# Mutating a minibinder against a Fusobacterium DUF2271 protein

The surface covered by this 70-residue minibinder lay along an exposed strand edge and a neighboring helix of its target, a DUF2271 domain-containing protein from Fusobacterium. All structures and binding effects described here were computed, not measured in a laboratory.

Target sequence: MKTKLFFLLLFLSAFTNILAENLQTKKVHISFKYEKQFKLSSNQFAVWIENENNELIKNIFVTRFTATNGYSTRKEALPIWVKHSNIKNYSKERVDAISGATPKSSHLSYIWDCTDQNGNPVPAGTYNFFIEGSTHWKDGILFEGTITLGDHPYIVGPFIKDFTREALNSKMITDVNAEIK

Starting binder: MIIKYRRIGGADVYEIEDEDPGDDSKIRTFVYVEKDSEGNTRIRVVEYEELDDGRLIAKKERSYIIPKED

Structure prediction before any mutation:
């Protein structure tokens, strides 16, 4: 009796772990080449997810200057992210959780685990990822890609949604790619 | 006709200038050409309106899939 119960519990535990691991392994990897610019108040960027109704689902990363101070003092920095995030209403704890120091020039990789900002799994459906960069003055660039989640998930894009030619030609953000793996 | 070529992610991107725009509005077209993981070709045509301050905003987007041959 006790030995059979032990093996039953062991099998149930293994099945539960396999199912949970499969849910956690489906992630969206967003990557790009980042080249720091030698201009004052440039080098700001944000990576975030919206649903198909343009509602913010999750902030993945934003450069700290914009998230803490720059949204009010340098209104040209990341204007689309600032508008869509409603950053002015964030607590200091939430700002700290989503922001970080401006990186050095490198290949950057970010992960969306298909959860909302409370950590809850999002429903199957269509989502958009965004990368916004600000270079100098009003120069900026916004990349958009579409993520379809469900039985056969896939990604379309990215494409450039909004830009100035100076920001595009600066090559601050290039080689933008996204994968589900 | 084609002004510039560049790569964005896995796409070959061609910037095309209209020969005769018809008015003061500046339309710029980017054509994104990529292969998906199944070998199909996706073509995305994005038309931008260039604003007076030099910002380009996507106004129209069309996508086409050309299936791979078996």

Binder strand 5 paired with the target backbone at Lys161 and Phe163, while strands 3 and 4 covered target Phe159, Ile160 and Phe163. Each mutant of the binder was made from, and compared with, the working design, the best found up to that point.

## K4Y/R44S

Lys4 in strand 1 grazed target Asn169, and Arg44 in strand 4 rested on target Phe159. Introducing K4Y/R44S gave a decline in predicted binding. Ser44 still touched Phe159, but Tyr4 found no steady partner. Binder Phe30, Arg42 and Val46 each lost packing, suggesting a looser fit.

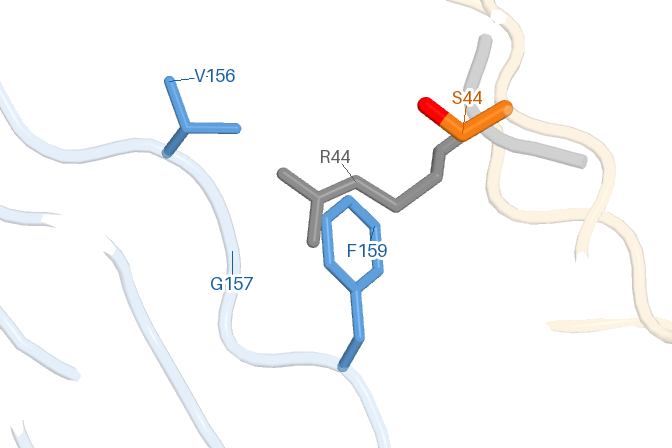
R44S near target Val156, Gly157 and Phe159, with the old side chain gray, the new one orange and target residues blue. Here and below, any dashes link polar atoms that lie close in one sampled model; some don't hold up in repeat predictions, and the text doesn't count them.

## R28W/E34L

In strand 3, Arg28 lay near the like-charged target Arg165, and Glu34 brushed target Gly157. The model rated R28W/E34L a setback. Trp28 packed on Arg165, while Leu34 remained marginal. The salt bridge to Arg165 passed from binder Glu15 to Glu50, and binder Arg55 lost its hydrogen bond to target Lys138, perhaps outweighing any relief of repulsion.

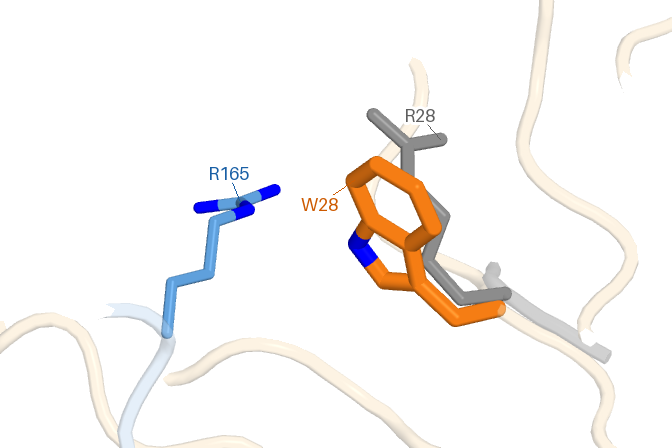
R28W beside target Arg165.

## E61V

Glu61 in strand 5 had no steady target contact. With E61V, predicted binding rose sharply, and this became the working design. Val61 packed on target Phe159, while binder Arg44 left that ring to hydrogen-bond with the backbone of target Gly157. Valine suits strands and probably covered the ring better than a charged glutamate could.

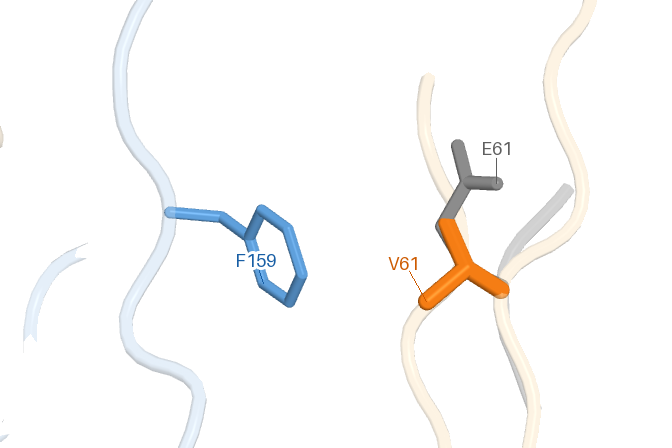
E61V beside target Phe159.

## F30K

Phe30 in strand 3 packed on target Phe163. After F30K, the binder was predicted to hold on far more loosely than the working design. Lys30 made no steady contact, and the binder adopted a different pose. A flexible, charged chain was presumably a poor substitute for a ring on this hydrophobic patch.

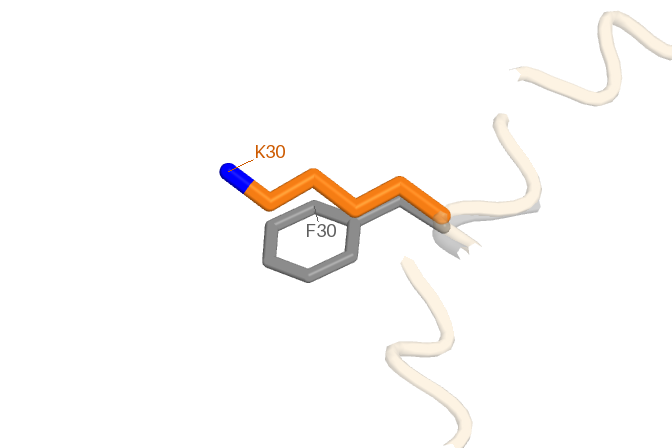
F30K, with the old binder laid onto the new pose.

## R44Y/R55K

Arg44 hydrogen-bonded to target Gly157. Arg55 in strand 5 bonded to the backbone of target Lys138, formed a salt bridge with target Asp162 and touched target Thr164. Swapping in R44Y/R55K left a much weaker predicted binder, with no reliable pose. Neither replacement has arginine's branched set of hydrogen-bond donors, though either could have been responsible.

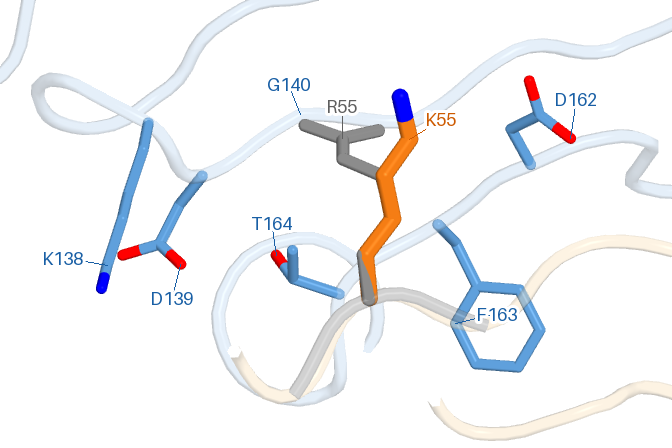
R55K near target Lys138, Asp162 and Thr164.

## R44I/A58G

Alongside the Arg44 bond to target Gly157, Ala58 in strand 5 packed on target Lys161 and paired with its backbone. Modelling R44I/A58G suggested poorer binding. Ile44 packed on target Val156 but lost the hydrogen bond. Gly58 kept the pairing and added a bond to target Asp162, yet gave up its packing and may have made the strand too flexible.

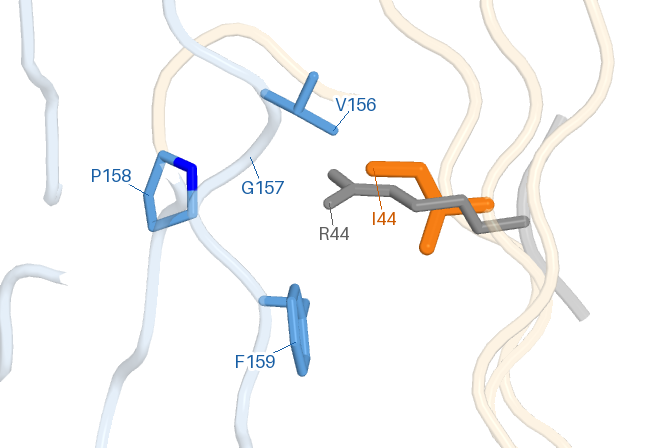
R44I near target Val156, Gly157 and Phe159.

## R42V/L56F

Arg42 in strand 4 lay on target Val156, and Leu56 in strand 5 packed and backbone-paired with target Phe163. Introducing R42V/L56F lowered predicted binding. Phe56 additionally reached target Arg165, but Val42 seemed too short to touch the target. Binder Arg44 and Arg55 also lost hydrogen bonds.

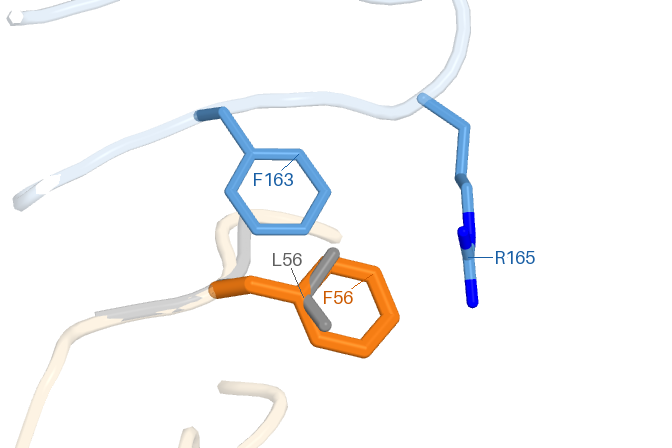
L56F beside target Phe163 and Arg165.

## F30W/I65V

Phe30 rested on target Phe163, whereas Ile65 in strand 5 had no steady contact. F30W/I65V was a predicted improvement and became the working design. Trp30 spanned target Phe163 and Leu168, while Val65 stayed out of the interface. The broader ring was the likelier cause, although the mutations were not separated.

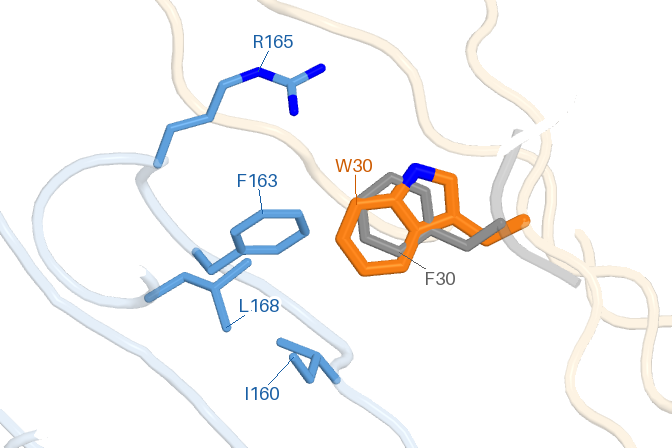
F30W among target Ile160, Phe163, Arg165 and Leu168.

## G10D/E34Q

Gly10, in a loop, lacked a steady partner, and Glu34 only brushed target Gly157. With G10D/E34Q, predicted binding went up, and both mutations were carried forward. Asp10 merely grazed the target, but Gln34 packed on target Val156 and Gly157 and hydrogen-bonded to the backbone of Gly157 and Pro158. Binder Ser37 also paired with target Ile155. Unlike glutamate or leucine, glutamine can donate hydrogen bonds to backbone carbonyls, which may have helped extend the interface.

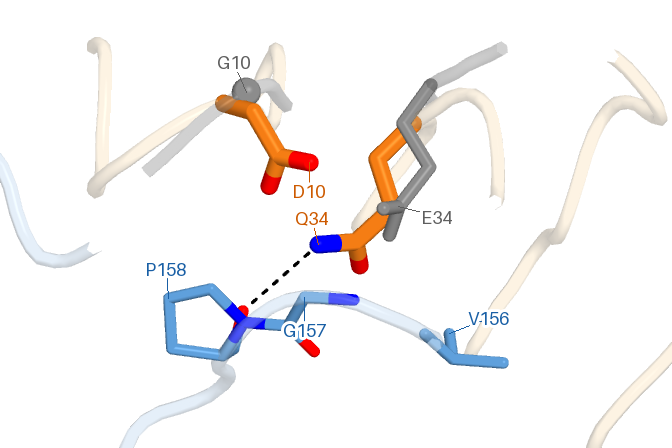
E34Q and G10D near target Val156, Gly157 and Pro158.

## G9V/L56Y

Gly9, in a loop, skimmed target Pro158, Asp175 and Val176; Leu56 now packed on target Phe163 and Arg165. After G9V/L56Y, the modelled hold was far looser. Val9 packed on target Phe143 and Pro158, and Tyr56 hydrogen-bonded to Arg165. Binder Gln34 lost its bond to target Gly157, but the contacts did not explain so large a drop.

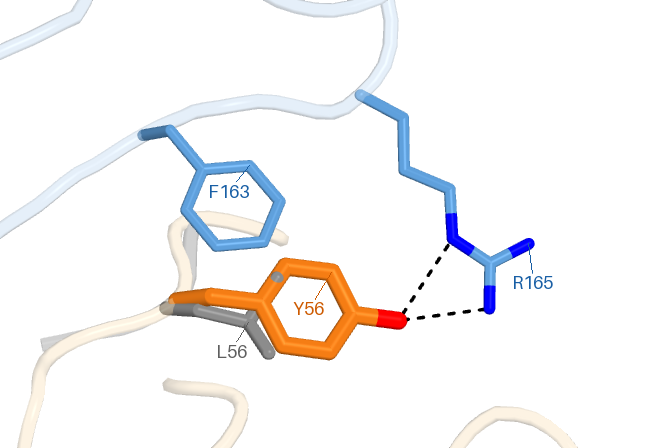
L56Y beside target Phe163 and Arg165.

## Y32F/L56E

Tyr32 in strand 3 packed on target Phe159 and hydrogen-bonded to the backbone of target Ile160; Leu56 lay against target Phe163 and Arg165. Swapping in Y32F/L56E left a weaker predicted binder. Glu56 formed a salt bridge with Arg165, and Phe32 packed on Phe159 and Ile160. Removing the tyrosine hydroxyl may have left a buried backbone group unsatisfied.

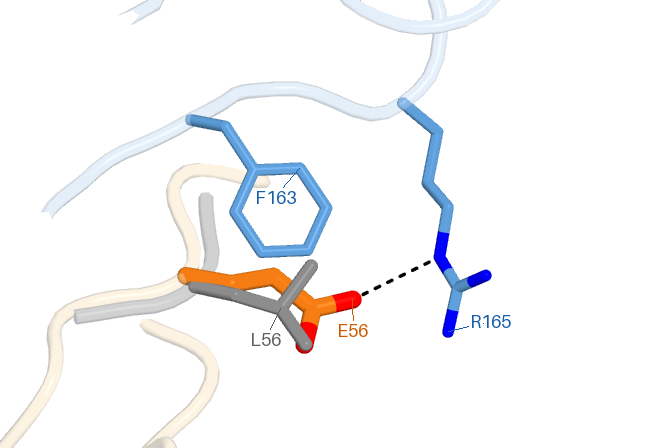
L56E beside target Phe163 and Arg165.

## E38K

Glu38, in a loop, packed on target Tyr154. Modelling E38K suggested essentially unchanged binding, and the working design was retained. Lys38 kept that contact, touched target His152 and bonded to its backbone. At this edge of the interface, solvent probably made such contacts worth little.

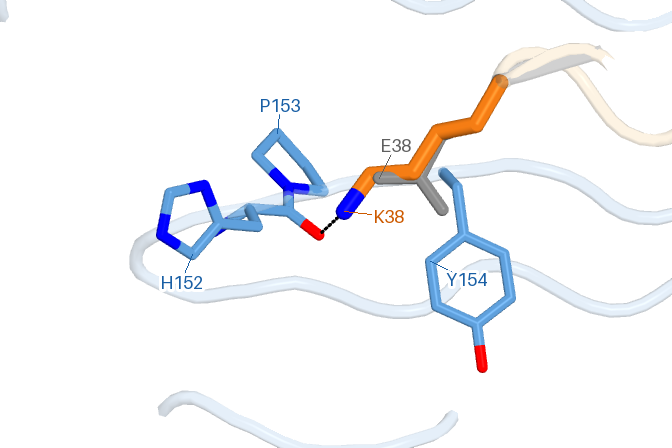
E38K near target His152, Pro153 and Tyr154.

## E38D

This mutation shortened the same Glu38 that lay on target Tyr154. Introducing E38D gave no real shift in predicted binding, so glutamate stayed. Asp38 traded Tyr154 for packing and a hydrogen bond with target His152. The position appeared tolerant of both charge and length.

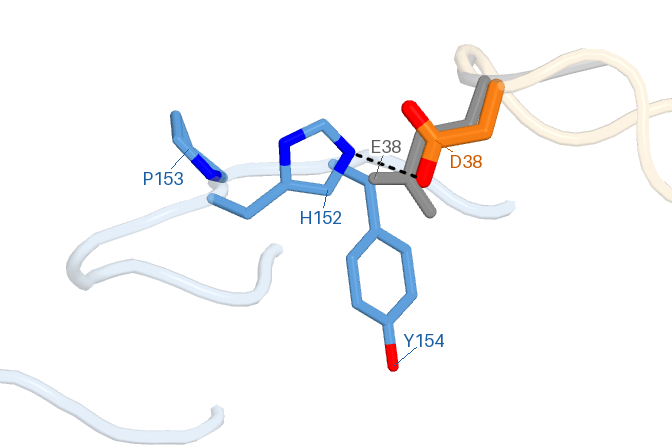
E38D near target His152, Pro153 and Tyr154.

## Y48E/G54I

Tyr48 in strand 4 packed on target Ile160 and Phe163 and hydrogen-bonded to the Ile160 backbone. Gly54 in strand 5 barely reached target Phe163 and Thr164. Y48E/G54I was a large predicted setback, and no dependable pose emerged. Glutamate placed charge against a hydrophobic patch, while isoleucine may have strained a backbone suited to glycine.

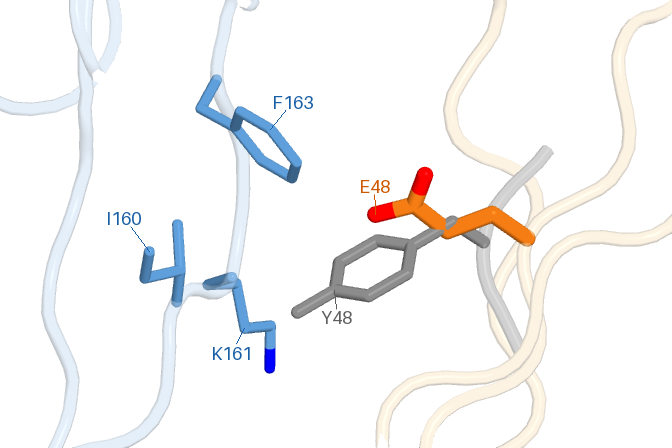
Y48E near target Ile160, Lys161 and Phe163, with the mutant laid onto the earlier pose.

## R6Y/Q34W

Arg6 in strand 1 grazed target Leu168 and Asn169, while Gln34 bonded to the backbone of target Gly157 and Pro158. With R6Y/Q34W, predicted binding fell steeply. Tyr6 gained contacts with target Arg165 and Leu168, but Trp34 kept only packing on target Val156. The pairing of binder Ser37 with target Ile155 also disappeared, possibly because the bulky ring displaced that loop.

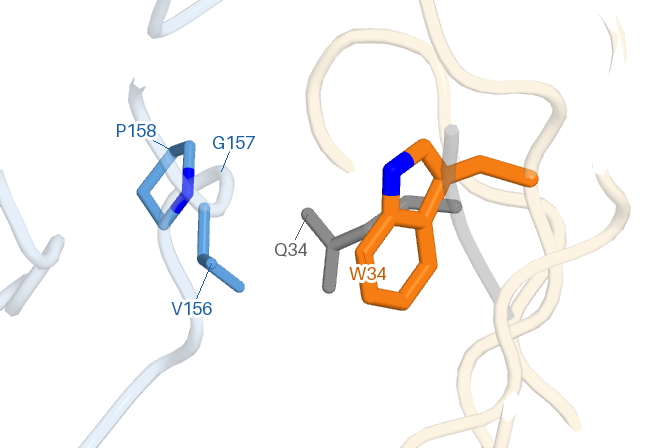
Q34W near target Val156, Gly157 and Pro158.

## R44Q/Y48W

Arg44 now packed on target Val156 and Phe159 and hydrogen-bonded to target Thr146 and Gly157; Tyr48 bonded to target Ile160. After R44Q/Y48W, the predicted hold was much looser, and the binder could not be placed with confidence. Glutamine lacks arginine's reach and tryptophan lacks tyrosine's hydroxyl, so either could have undone an anchor.

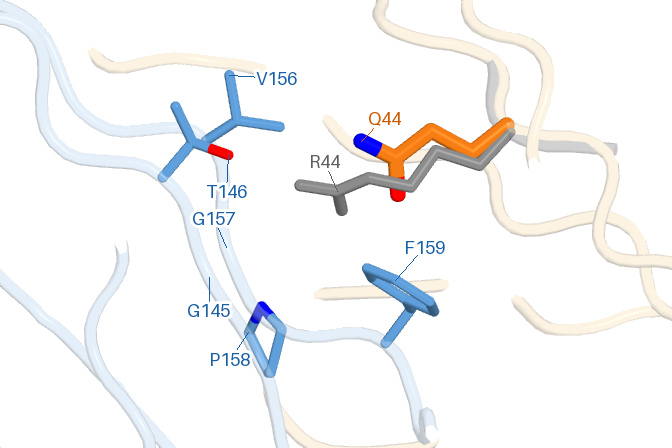
R44Q near target Thr146, Val156, Gly157 and Phe159, with the mutant laid onto the earlier pose.

## R6L/R42E

Arg6 lightly touched target Leu168 and Asn169, and Arg42 lay across target Tyr154 and Val156. Swapping in R6L/R42E left a far weaker predicted binder. Leu6 only grazed Leu168, and Glu42 only grazed Val156. Binder Gln34 and Asp36 also lost contacts, suggesting that the long arginine had supported this end of the interface.

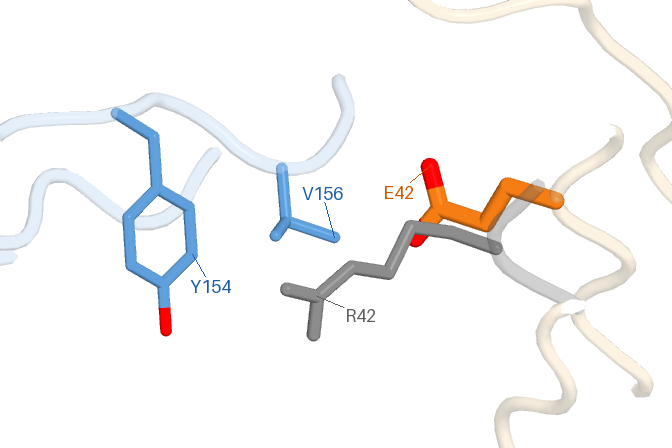
R42E beside target Tyr154 and Val156.

## What the predictions favor

The best design carried G10D/F30W/E34Q/E61V/I65V. It had a confidently modelled interface and was predicted to bind far better than the starting binder.

Final binder: MIIKYRRIGDADVYEIEDEDPGDDSKIRTWVYVQKDSEGNTRIRVVEYEELDDGRLIAKKVRSYVIPKED

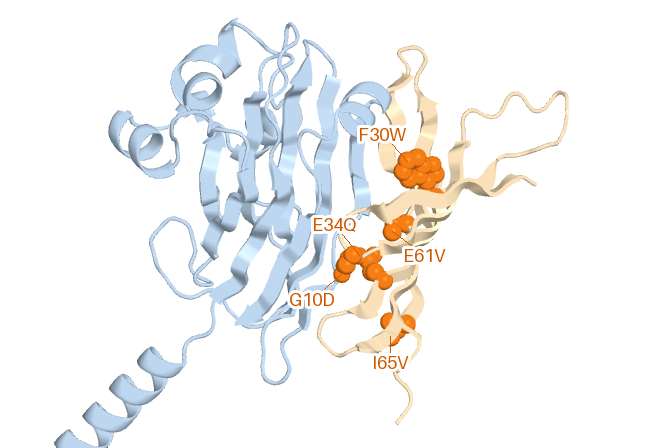
The final complex, with the target pale blue, the binder pale orange and side chains that differ from the start as orange spheres.

The predictions favored hydrophobic cover for the target's phenylalanines: binder Val61 on Phe159, and an aromatic residue at binder position 30 on Phe163, with tryptophan also reaching target Leu168. They also favored satisfying the exposed target backbone. Binder Leu56 and Ala58 paired with Phe163 and Lys161, Tyr32 and Tyr48 bonded to Ile160, and Gln34 bonded to Gly157 and Pro158.

Long arginines appeared worth keeping at binder positions 42, 44 and 55, although these were only ever replaced alongside another mutation. Position 38 accepted either charge. The predictions argued against charge at position 30 and, less directly, against charge at 48, bulk at 34, and new contacts with target Arg165 gained at the expense of existing hydrogen bonds.